Side-chain recognition between a nanobody and ribosomal protein bS20

The target is bS20, a protein of the small subunit of the bacterial ribosome. Its site is a helical surface on which polar and charged side chains surround a small hydrophobic patch.

Target sequence: MPHHKAYKKSMRKDARARQENRAYRSQMRSIVRKVRESRTQAEGQEVLRQAVSILDHLASKGVIHRNNASNHKSKLSQYVAKLPA

Starting nanobody (VHH) sequence: QVQLQESGGGLVQAGGSLRLSCAASGSISSAIYVGWYRQAPGKEREQVAGIDIVGSTYYADSVKGRFTISRDNDTVYLQMNSLKPEDTAVYYCAADFPDPRRPGGFVRYWGQGTQVTVSS

In silico complex, binder last:
Amino acid sequence: MPHHKAYKKSMRKDARARQENRAYRSQMRSIVRKVRESRTQAEGQEVLRQAVSILDHLASKGVIHRNNASNHKSKLSQYVAKLPA
Amino acid sequence: QVQLQESGGGLVQAGGSLRLSCAASGSISSAIYVGWYRQAPGKEREQVAGIDIVGSTYYADSVKGRFTISRDNDTVYLQMNSLKPEDTAVYYCAADFPDPRRPGGFVRYWGQGTQVTVSS
């Protein structure tokens, strides 16, 4: 049964993906919190640069899709743009 | 290019502690992510801890509460407490740096590994 082998391999990949998703959720939550804790545009822009690097890193590892990373970058950038000088 | 050097491994009795260090030939501060991995004989390499450039951490379930990862500008550390014989492995650090030739890309460098042996 060729689909039995593919199914079993897919189940092992799914388990690793779930474990990686838990790790990525913690990382994402932390960077979103740091951006939201920023008080000024200067502070927010520095944290935003770090957040962009983290999102690019997650996309480069295949943990998140590039479109997902772009969506998060856009939302965080809009938040920082509204911070006081 | 970047060279990583682990230190702090050795032989310790069960229940003991070790502190591993990972230093880069340059500064580790530009690494977007640093992880600690281990590989016991006959097993796949597994990640035990990681830390990103803003200090967010990850731990494998098997080491939560016992291991602590931290970083400064020059060094990434792994504090290992309450060690068990099943923690015996070669421990590796790996660090991901931005690739200046590929926007949004990264390069991973590995250390040579340090042996940790926990005796009962």
């Amino acid at each position: 049964m060729p689909h039995h082998k593919a199914y079993k391999k897919s189940m092992r990949k799914d388990a690793r993906a779930r474990q990686e998703n838990r790790a990525y959720r913690s990382q994402m939550r932390s960077i979103v919190r740091k951006v939201r804790e920023s008080r000024t545009q200067a502070e927010g822009q520095e944290v935003l640069r770090q957040a962009v690097s983290i999102l690019d890193h997650l996309a480069s590892k295949g943990v998140i899709h590039r479109n997902n990373a772009s969506n998060h970058k856009s939302k965080l950038s809009q938040y920082v743009a509204k911070l006081p000088a | 290019q970047v060279q990583l050097q682990e230190s702090g491994g050795g032989l310790v009795q069960a229940g003991g502690s070790l502190r591993l260090s990972c230093a880069a030939s340059g500064s580790i501060s530009s690494a977007i992510y640093v992880g600690w991995y281990r590989q016991a004989p006959g097993k796949e390499r597994e990640q035990v801890a990681g830390i990103d450039i803003v200090g967010s951490t990850y731990y494998a379930d098997s080491v939560k509460g016992r291991f602590t990862i931290s970083r400064d500008n020059d060094t990434v550390y792994l504090q290992m407490n309450s060690l068990k014989p099943e923690d015996t492995a070669v421990y590796y650090c790996a660090a991901d740096f931005p690739d200046p030739r590929r926007p949004g890309g990264f390069v991973r460098y590995w250390g040579q590994g340090t042996q940790v042996t926990v005796s009962s």

Residues are numbered sequentially along each chain, not by an antibody scheme. In the starting complex, binder residues Ile32, Tyr33, Asp96 and Phe106 gather around target His57, the CDR2 loop covers target Ile31 and Ile54, and framework Glu44 forms a salt bridge with target Arg16. Every structure and outcome here is computed, and none is measured in a laboratory. Each mutant is compared with the parent sequence, the best design up to that point.

Mutant 1. The Ser56Leu and Phe106Trp double mutant is predicted to associate far less readily than the parent sequence. In the parent, CDR2 Ser56 grazes target Gln27 and Ser30, while CDR3 Phe106 lies against target Asp56 and His57. The mutant cannot be placed reliably on the target. Either larger side chain might crowd the interface, but their effects cannot be separated.

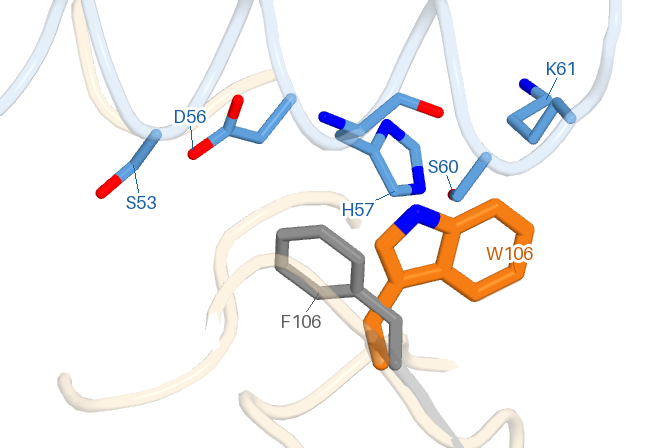
Phe106Trp superimposed on the parent pose, with the old side chain gray, the new one orange, and target Ser53, Asp56, His57, Ser60 and Lys61 blue. Throughout, dashed lines are the polar contacts of just the one model drawn; some don't hold up in repeat predictions, and the text doesn't count them.

Mutant 2. Tyr33Asn gives a much worse binder in the prediction. The CDR1 tyrosine rests against target His57, and with asparagine no dependable complex emerges. A short polar amide probably cannot supply the packing surface of the ring.

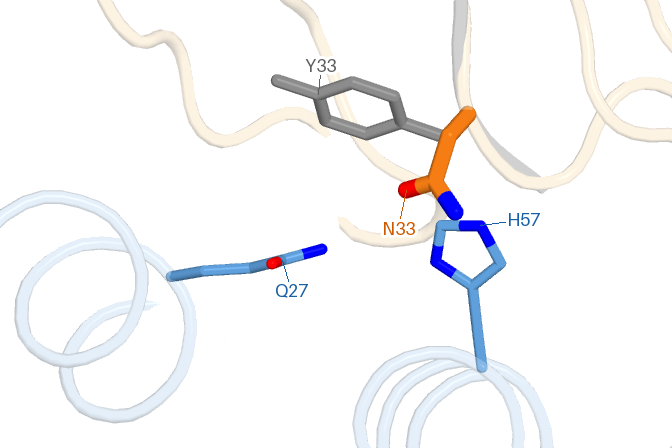
Tyr33Asn overlaid on the parent pose, beside target Gln27 and His57.

Mutant 3. What Phe106Gly does is sharply reduce predicted binding. Glycine removes the entire side chain that meets target Asp56 and His57, and the binding geometry becomes uncertain. Lost packing and a more flexible CDR3 are both plausible causes.

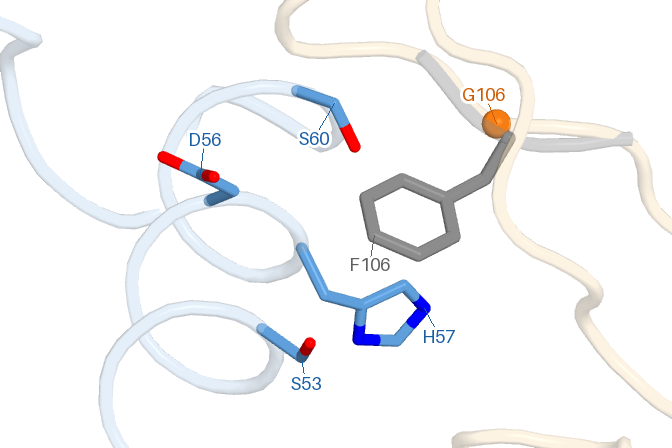
Phe106Gly on the parent pose, with target Ser53, Asp56, His57 and Ser60.

Mutant 4. With Ile32His, the nanobody is expected to associate much less readily. The CDR1 isoleucine fits against target Ser53, Ile54 and His57, whereas the mutant has no well-defined placement. A flat, polar imidazole seems poorly suited to a space occupied by a branched hydrocarbon.

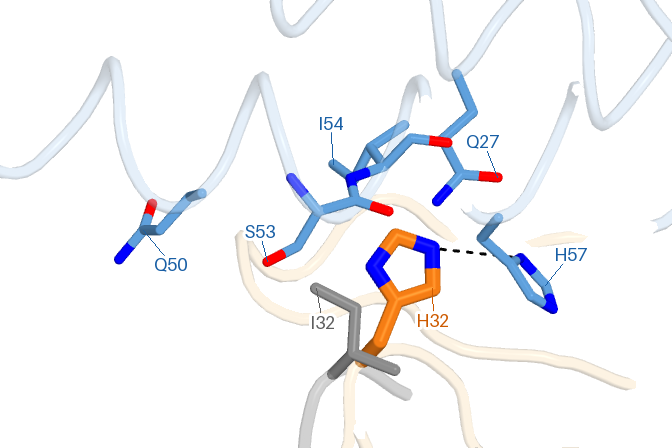
Ile32His among target Gln27, Gln50, Ser53, Ile54 and His57.

Mutant 5. Ser56Thr with Asp96Tyr yields a far worse predicted binder. Binder Ser56 makes only glancing contact, but Asp96 in CDR3 both touches and hydrogen-bonds to target His57. Exchanging this compact carboxylate for a bulky ring could explain why no reliable complex is found, although the pair isolates neither substitution.

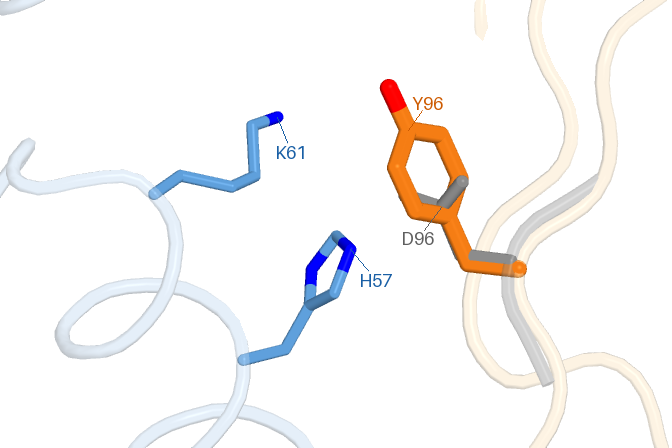
Asp96Tyr superimposed on the parent pose, near target His57 and Lys61.

Mutant 6. The effect of Gly104Gln is to boost predicted binding. The CDR3 glycine only skims target Asp56 and Ser60, while glutamine reaches far enough to lie against Asp56. Its neutral, polar side chain probably adds contact surface compatible with the exposed carboxylate. Gln104 enters the parent sequence.

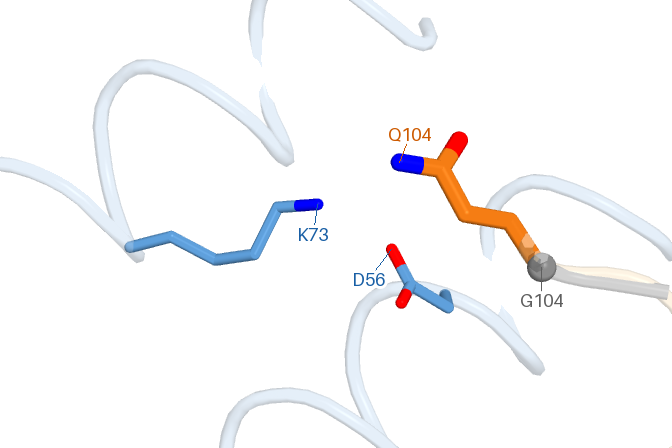
Gly104Gln with target Asp56 and Lys73.

Mutant 7. The Asp52His mutant is modelled as associating far less readily than the new parent sequence. Asp52 in CDR2 sits against target Gln27 and hydrogen-bonds to it; with histidine, the placement is unresolved. The change in shape or the loss of negative charge may be responsible.

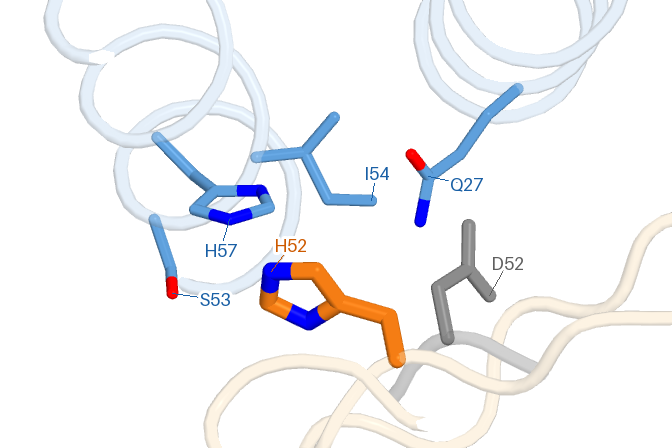
Asp52His near target Gln27, Ser53, Ile54 and His57.

Mutant 8. Ile53Tyr with Asp96Leu makes a much worse binder by computation, with no trustworthy geometry. In the parent, CDR2 Ile53 contacts target Gln50 and Ile54, where tyrosine may be too large. Leucine, meanwhile, cannot reproduce the hydrogen bond from Asp96 to target His57. Both mutants lacking Asp96 fare badly, but each carries a second substitution.

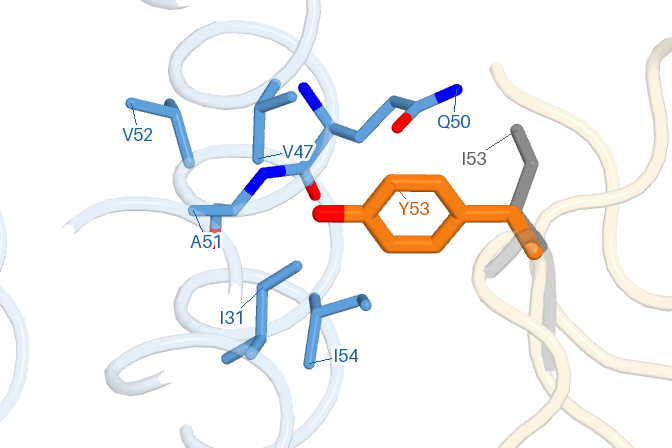
Ile53Tyr on the parent pose, with target residues including Ile31, Gln50 and Ile54.

Mutant 9. What Val54Thr does is strengthen predicted binding. The CDR2 valine lies against target Ile31, Lys34, Gln50 and Ile54. Threonine retains the Gln50 contact and hydrogen-bonds to Lys34 through both side chain and backbone. Replacing a methyl with a hydroxyl preserves the branched shape and appears to suit this polar edge of the hydrophobic patch. Thr54 is carried forward.

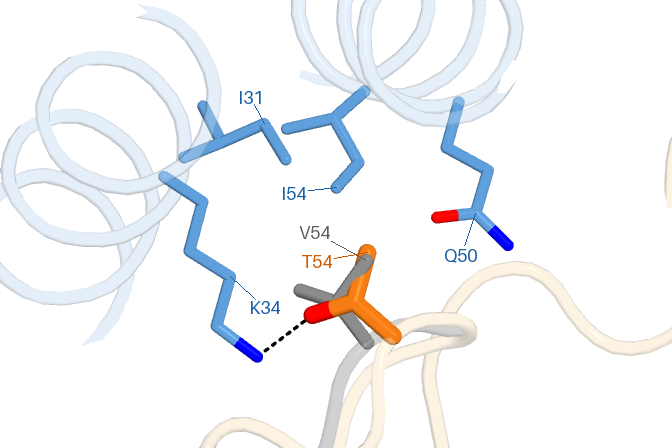
Val54Thr among target Ile31, Lys34, Gln50 and Ile54.

Mutant 10. The Ile32Ser mutant is predicted to associate far less readily than the parent sequence. The fit against target Ser53, Ile54 and His57 gives way to an uncertain arrangement. Since small serine and larger histidine both fare poorly, the position seems to need nonpolar packing.

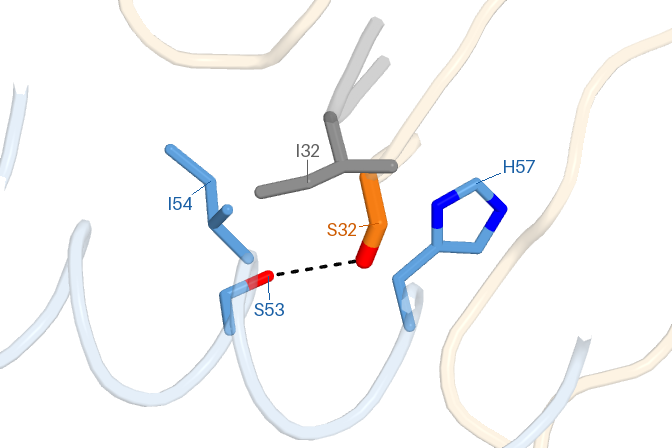
Ile32Ser facing target Ser53, Ile54 and His57.

Mutant 11. Tyr33Met gives a worse predicted binder. Where tyrosine rests on target His57, methionine only brushes that residue and target Tyr24 and Gln27. A flexible chain is apparently an incomplete replacement for a broad, rigid ring.

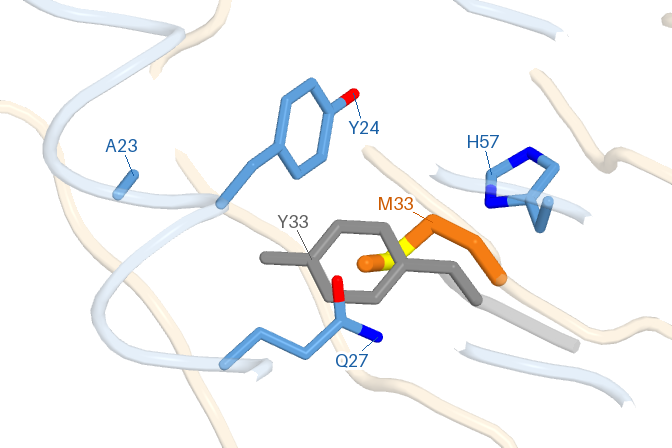
Tyr33Met with target Ala23, Tyr24, Gln27 and His57.

Mutant 12. The effect of Tyr33Thr is to reduce computed binding. Threonine scarcely reaches target Gln27 and His57. Elsewhere, binder Glu44 gains a salt bridge with target Arg12, and binder Phe106 gains contact with target Ser60, but these additions seem insufficient to offset the lost ring.

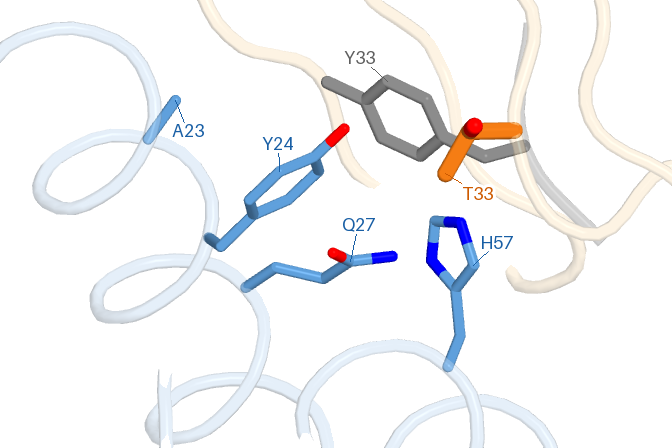
Tyr33Thr beside target Ala23, Tyr24, Gln27 and His57.

Mutant 13. With Asp52Ser, association is expected to occur much less readily, and no reliable complex emerges. In the current parent, Asp52 only grazes target Gln27 and Ile54, so its contacts do not explain so large a loss. Taken with the histidine result, this suggests a role for aspartate in charge complementarity or loop shape.

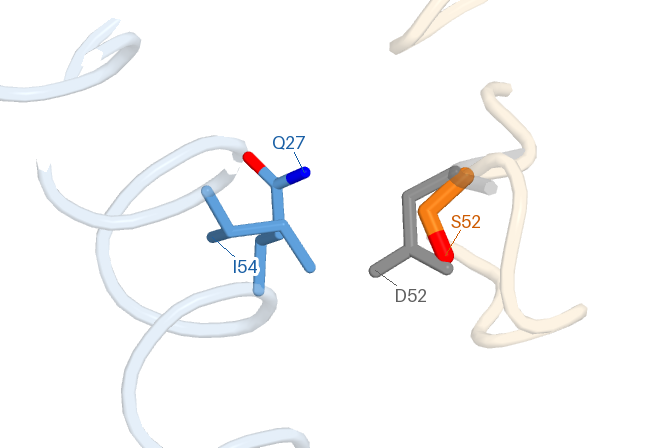
Asp52Ser overlaid on the parent pose, near target Gln27 and Ile54.

Mutant 14. Tyr33Leu produces a worse binder in the prediction. Leucine lies against target His57 as tyrosine does, so the presence of that contact does not account for the difference. Asparagine, methionine, threonine and leucine all fall short, which points to a preference for the aromatic ring or its distal hydroxyl.

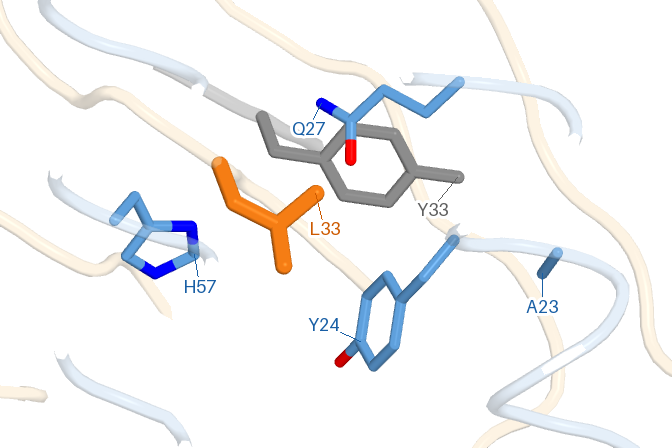
Tyr33Leu near target Ala23, Tyr24, Gln27 and His57.

Mutant 15. What Phe106Lys does is greatly weaken predicted binding. Lysine could in principle pair with target Asp56, yet the mutant finds no well-defined placement. The flat nonpolar face that phenylalanine presents to target Asp56 and His57 probably matters more than a possible salt bridge.

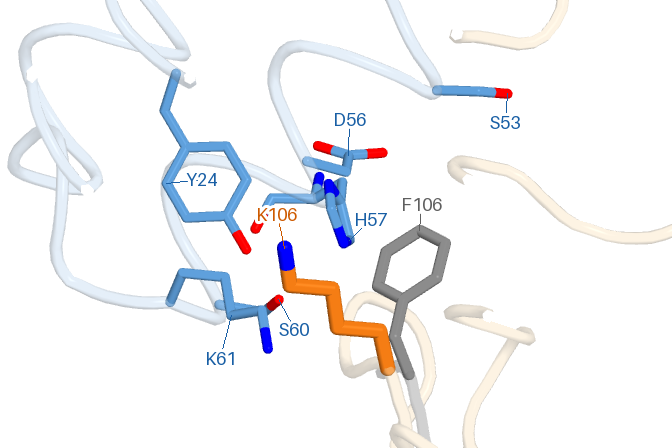
Phe106Lys on the parent pose, with target residues including Asp56, His57, Ser60 and Lys61.

Mutant 16. The Arg108Val mutant is modelled as associating far less readily than the parent sequence. Arg108 in CDR3 lies near the like charge of target Lys61, but removing this apparent repulsion leaves the complex uncertain. The contacts offer no explanation; arginine may support the loop conformation, or valine may disturb it.

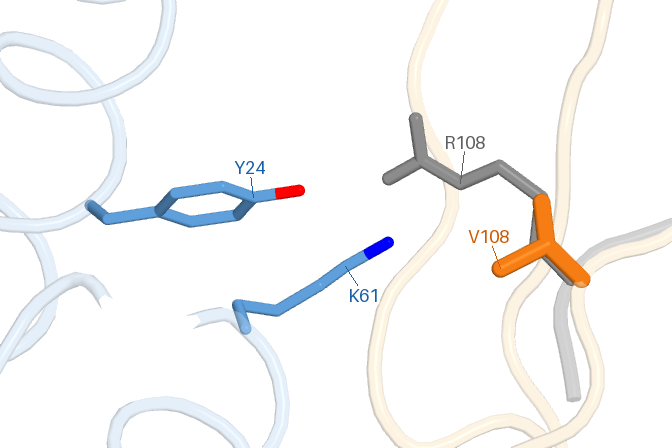
Arg108Val superimposed on the parent pose, with target Tyr24 and Lys61.

Mutant 17. Phe106Leu yields a far worse predicted binder. Leucine remains hydrophobic, but no dependable arrangement replaces the packing against target Asp56 and His57. Together with glycine and lysine, it suggests that the size and flatness of the phenyl ring are important.

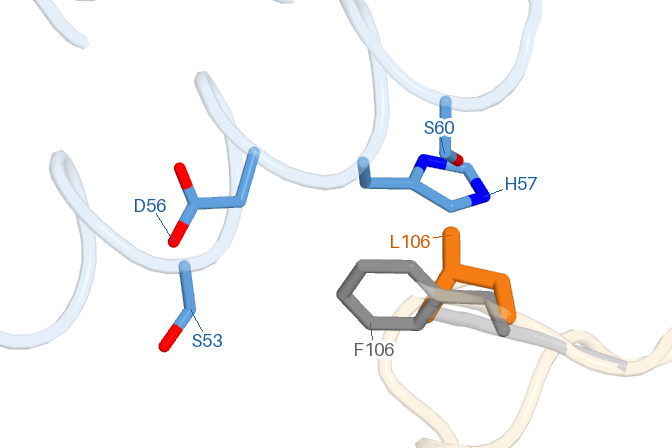
Phe106Leu overlaid on the parent pose, beside target Ser53, Asp56, His57 and Ser60.

Mutant 18. The effect of Thr54Asn is to lower predicted binding. Asparagine still hydrogen-bonds to target Lys34 and lies against it and target Ile31, but the backbone hydrogen bond and the contact with target Gln50 are lost. Polarity alone seems insufficient without the compact, branched shape of threonine.

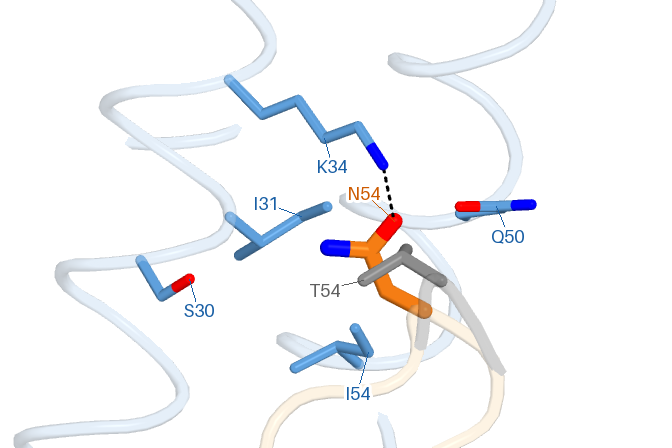
Thr54Asn among target Ser30, Ile31, Lys34, Gln50 and Ile54.

Mutant 19. The Ile32Val and Ser56Thr double mutant is predicted to associate more readily than the parent sequence. Valine preserves the nonpolar fit against target Ser53, Ile54 and His57. In this parent, Ser56 hydrogen-bonds to target Ser30 and Lys34; threonine keeps only the Ser30 bond and adds packing against target Gln27. Elsewhere, binder Thr54 gains contact with target Ile54, binder Tyr58 meets target Gln19, and binder Arg108 is no longer close to target Lys61. A small resettling of the interface may underlie the gain, which cannot be assigned to either substitution alone. Both are retained.

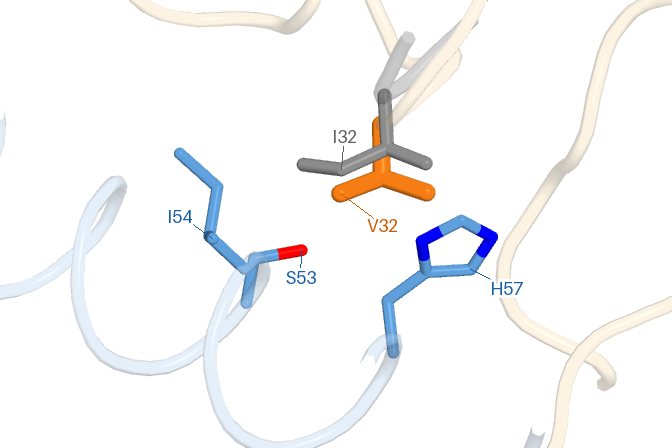
Ile32Val facing target Ser53, Ile54 and His57.

The best design is mutant 19, which combines Ile32Val, Val54Thr, Ser56Thr and Gly104Gln. Its predicted binding is far better than that of the starting nanobody, and its interface is modelled with confidence.

Final sequence: QVQLQESGGGLVQAGGSLRLSCAASGSISSAVYVGWYRQAPGKEREQVAGIDITGTTYYADSVKGRFTISRDNDTVYLQMNSLKPEDTAVYYCAADFPDPRRPQGFVRYWGQGTQVTVSS

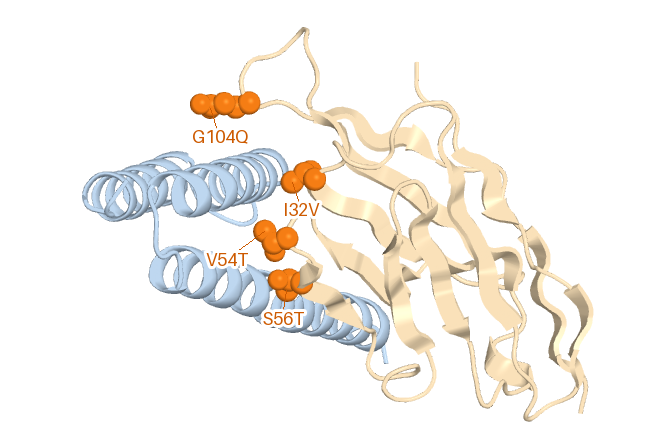
The whole final complex, with the target pale blue, the binder pale orange, and side chains that differ from the start as orange spheres.

The predictions favor a binder that encloses target His57 with a branched aliphatic residue at position 32, tyrosine at 33, phenylalanine at 106 and a hydrogen-bonding aspartate at 96, although the last is never tested alone. Beside this cluster, glutamine at binder position 104 adds contact with target Asp56.

In CDR2, they favor aspartate at 52 facing target Gln27, isoleucine at 53 against target Gln50 and Ile54, and threonine at 54 beside target Lys34. The hydrogen bonds of Thr54 do not persist in the final complex, so its shape may count as much as its hydroxyl. Threonine at 56, bonded to target Ser30, is favored in combination with Val32. At the margin, binder Tyr58 hydrogen-bonds to target Gln19, and framework Glu44 and Asp61 pair with target Arg16 and Arg22, though no mutant probes these positions.

The changes to avoid, according to the predictions, are polar residues at binder position 32, loss of the rings at 33 and 106, and replacement of Asp52 or Arg108 merely because their contacts look weak or unfavorable. The favored designs preserve the aromatic packing on target His57 and refine its surroundings with side chains of similar shape or with added polar contact at the edge.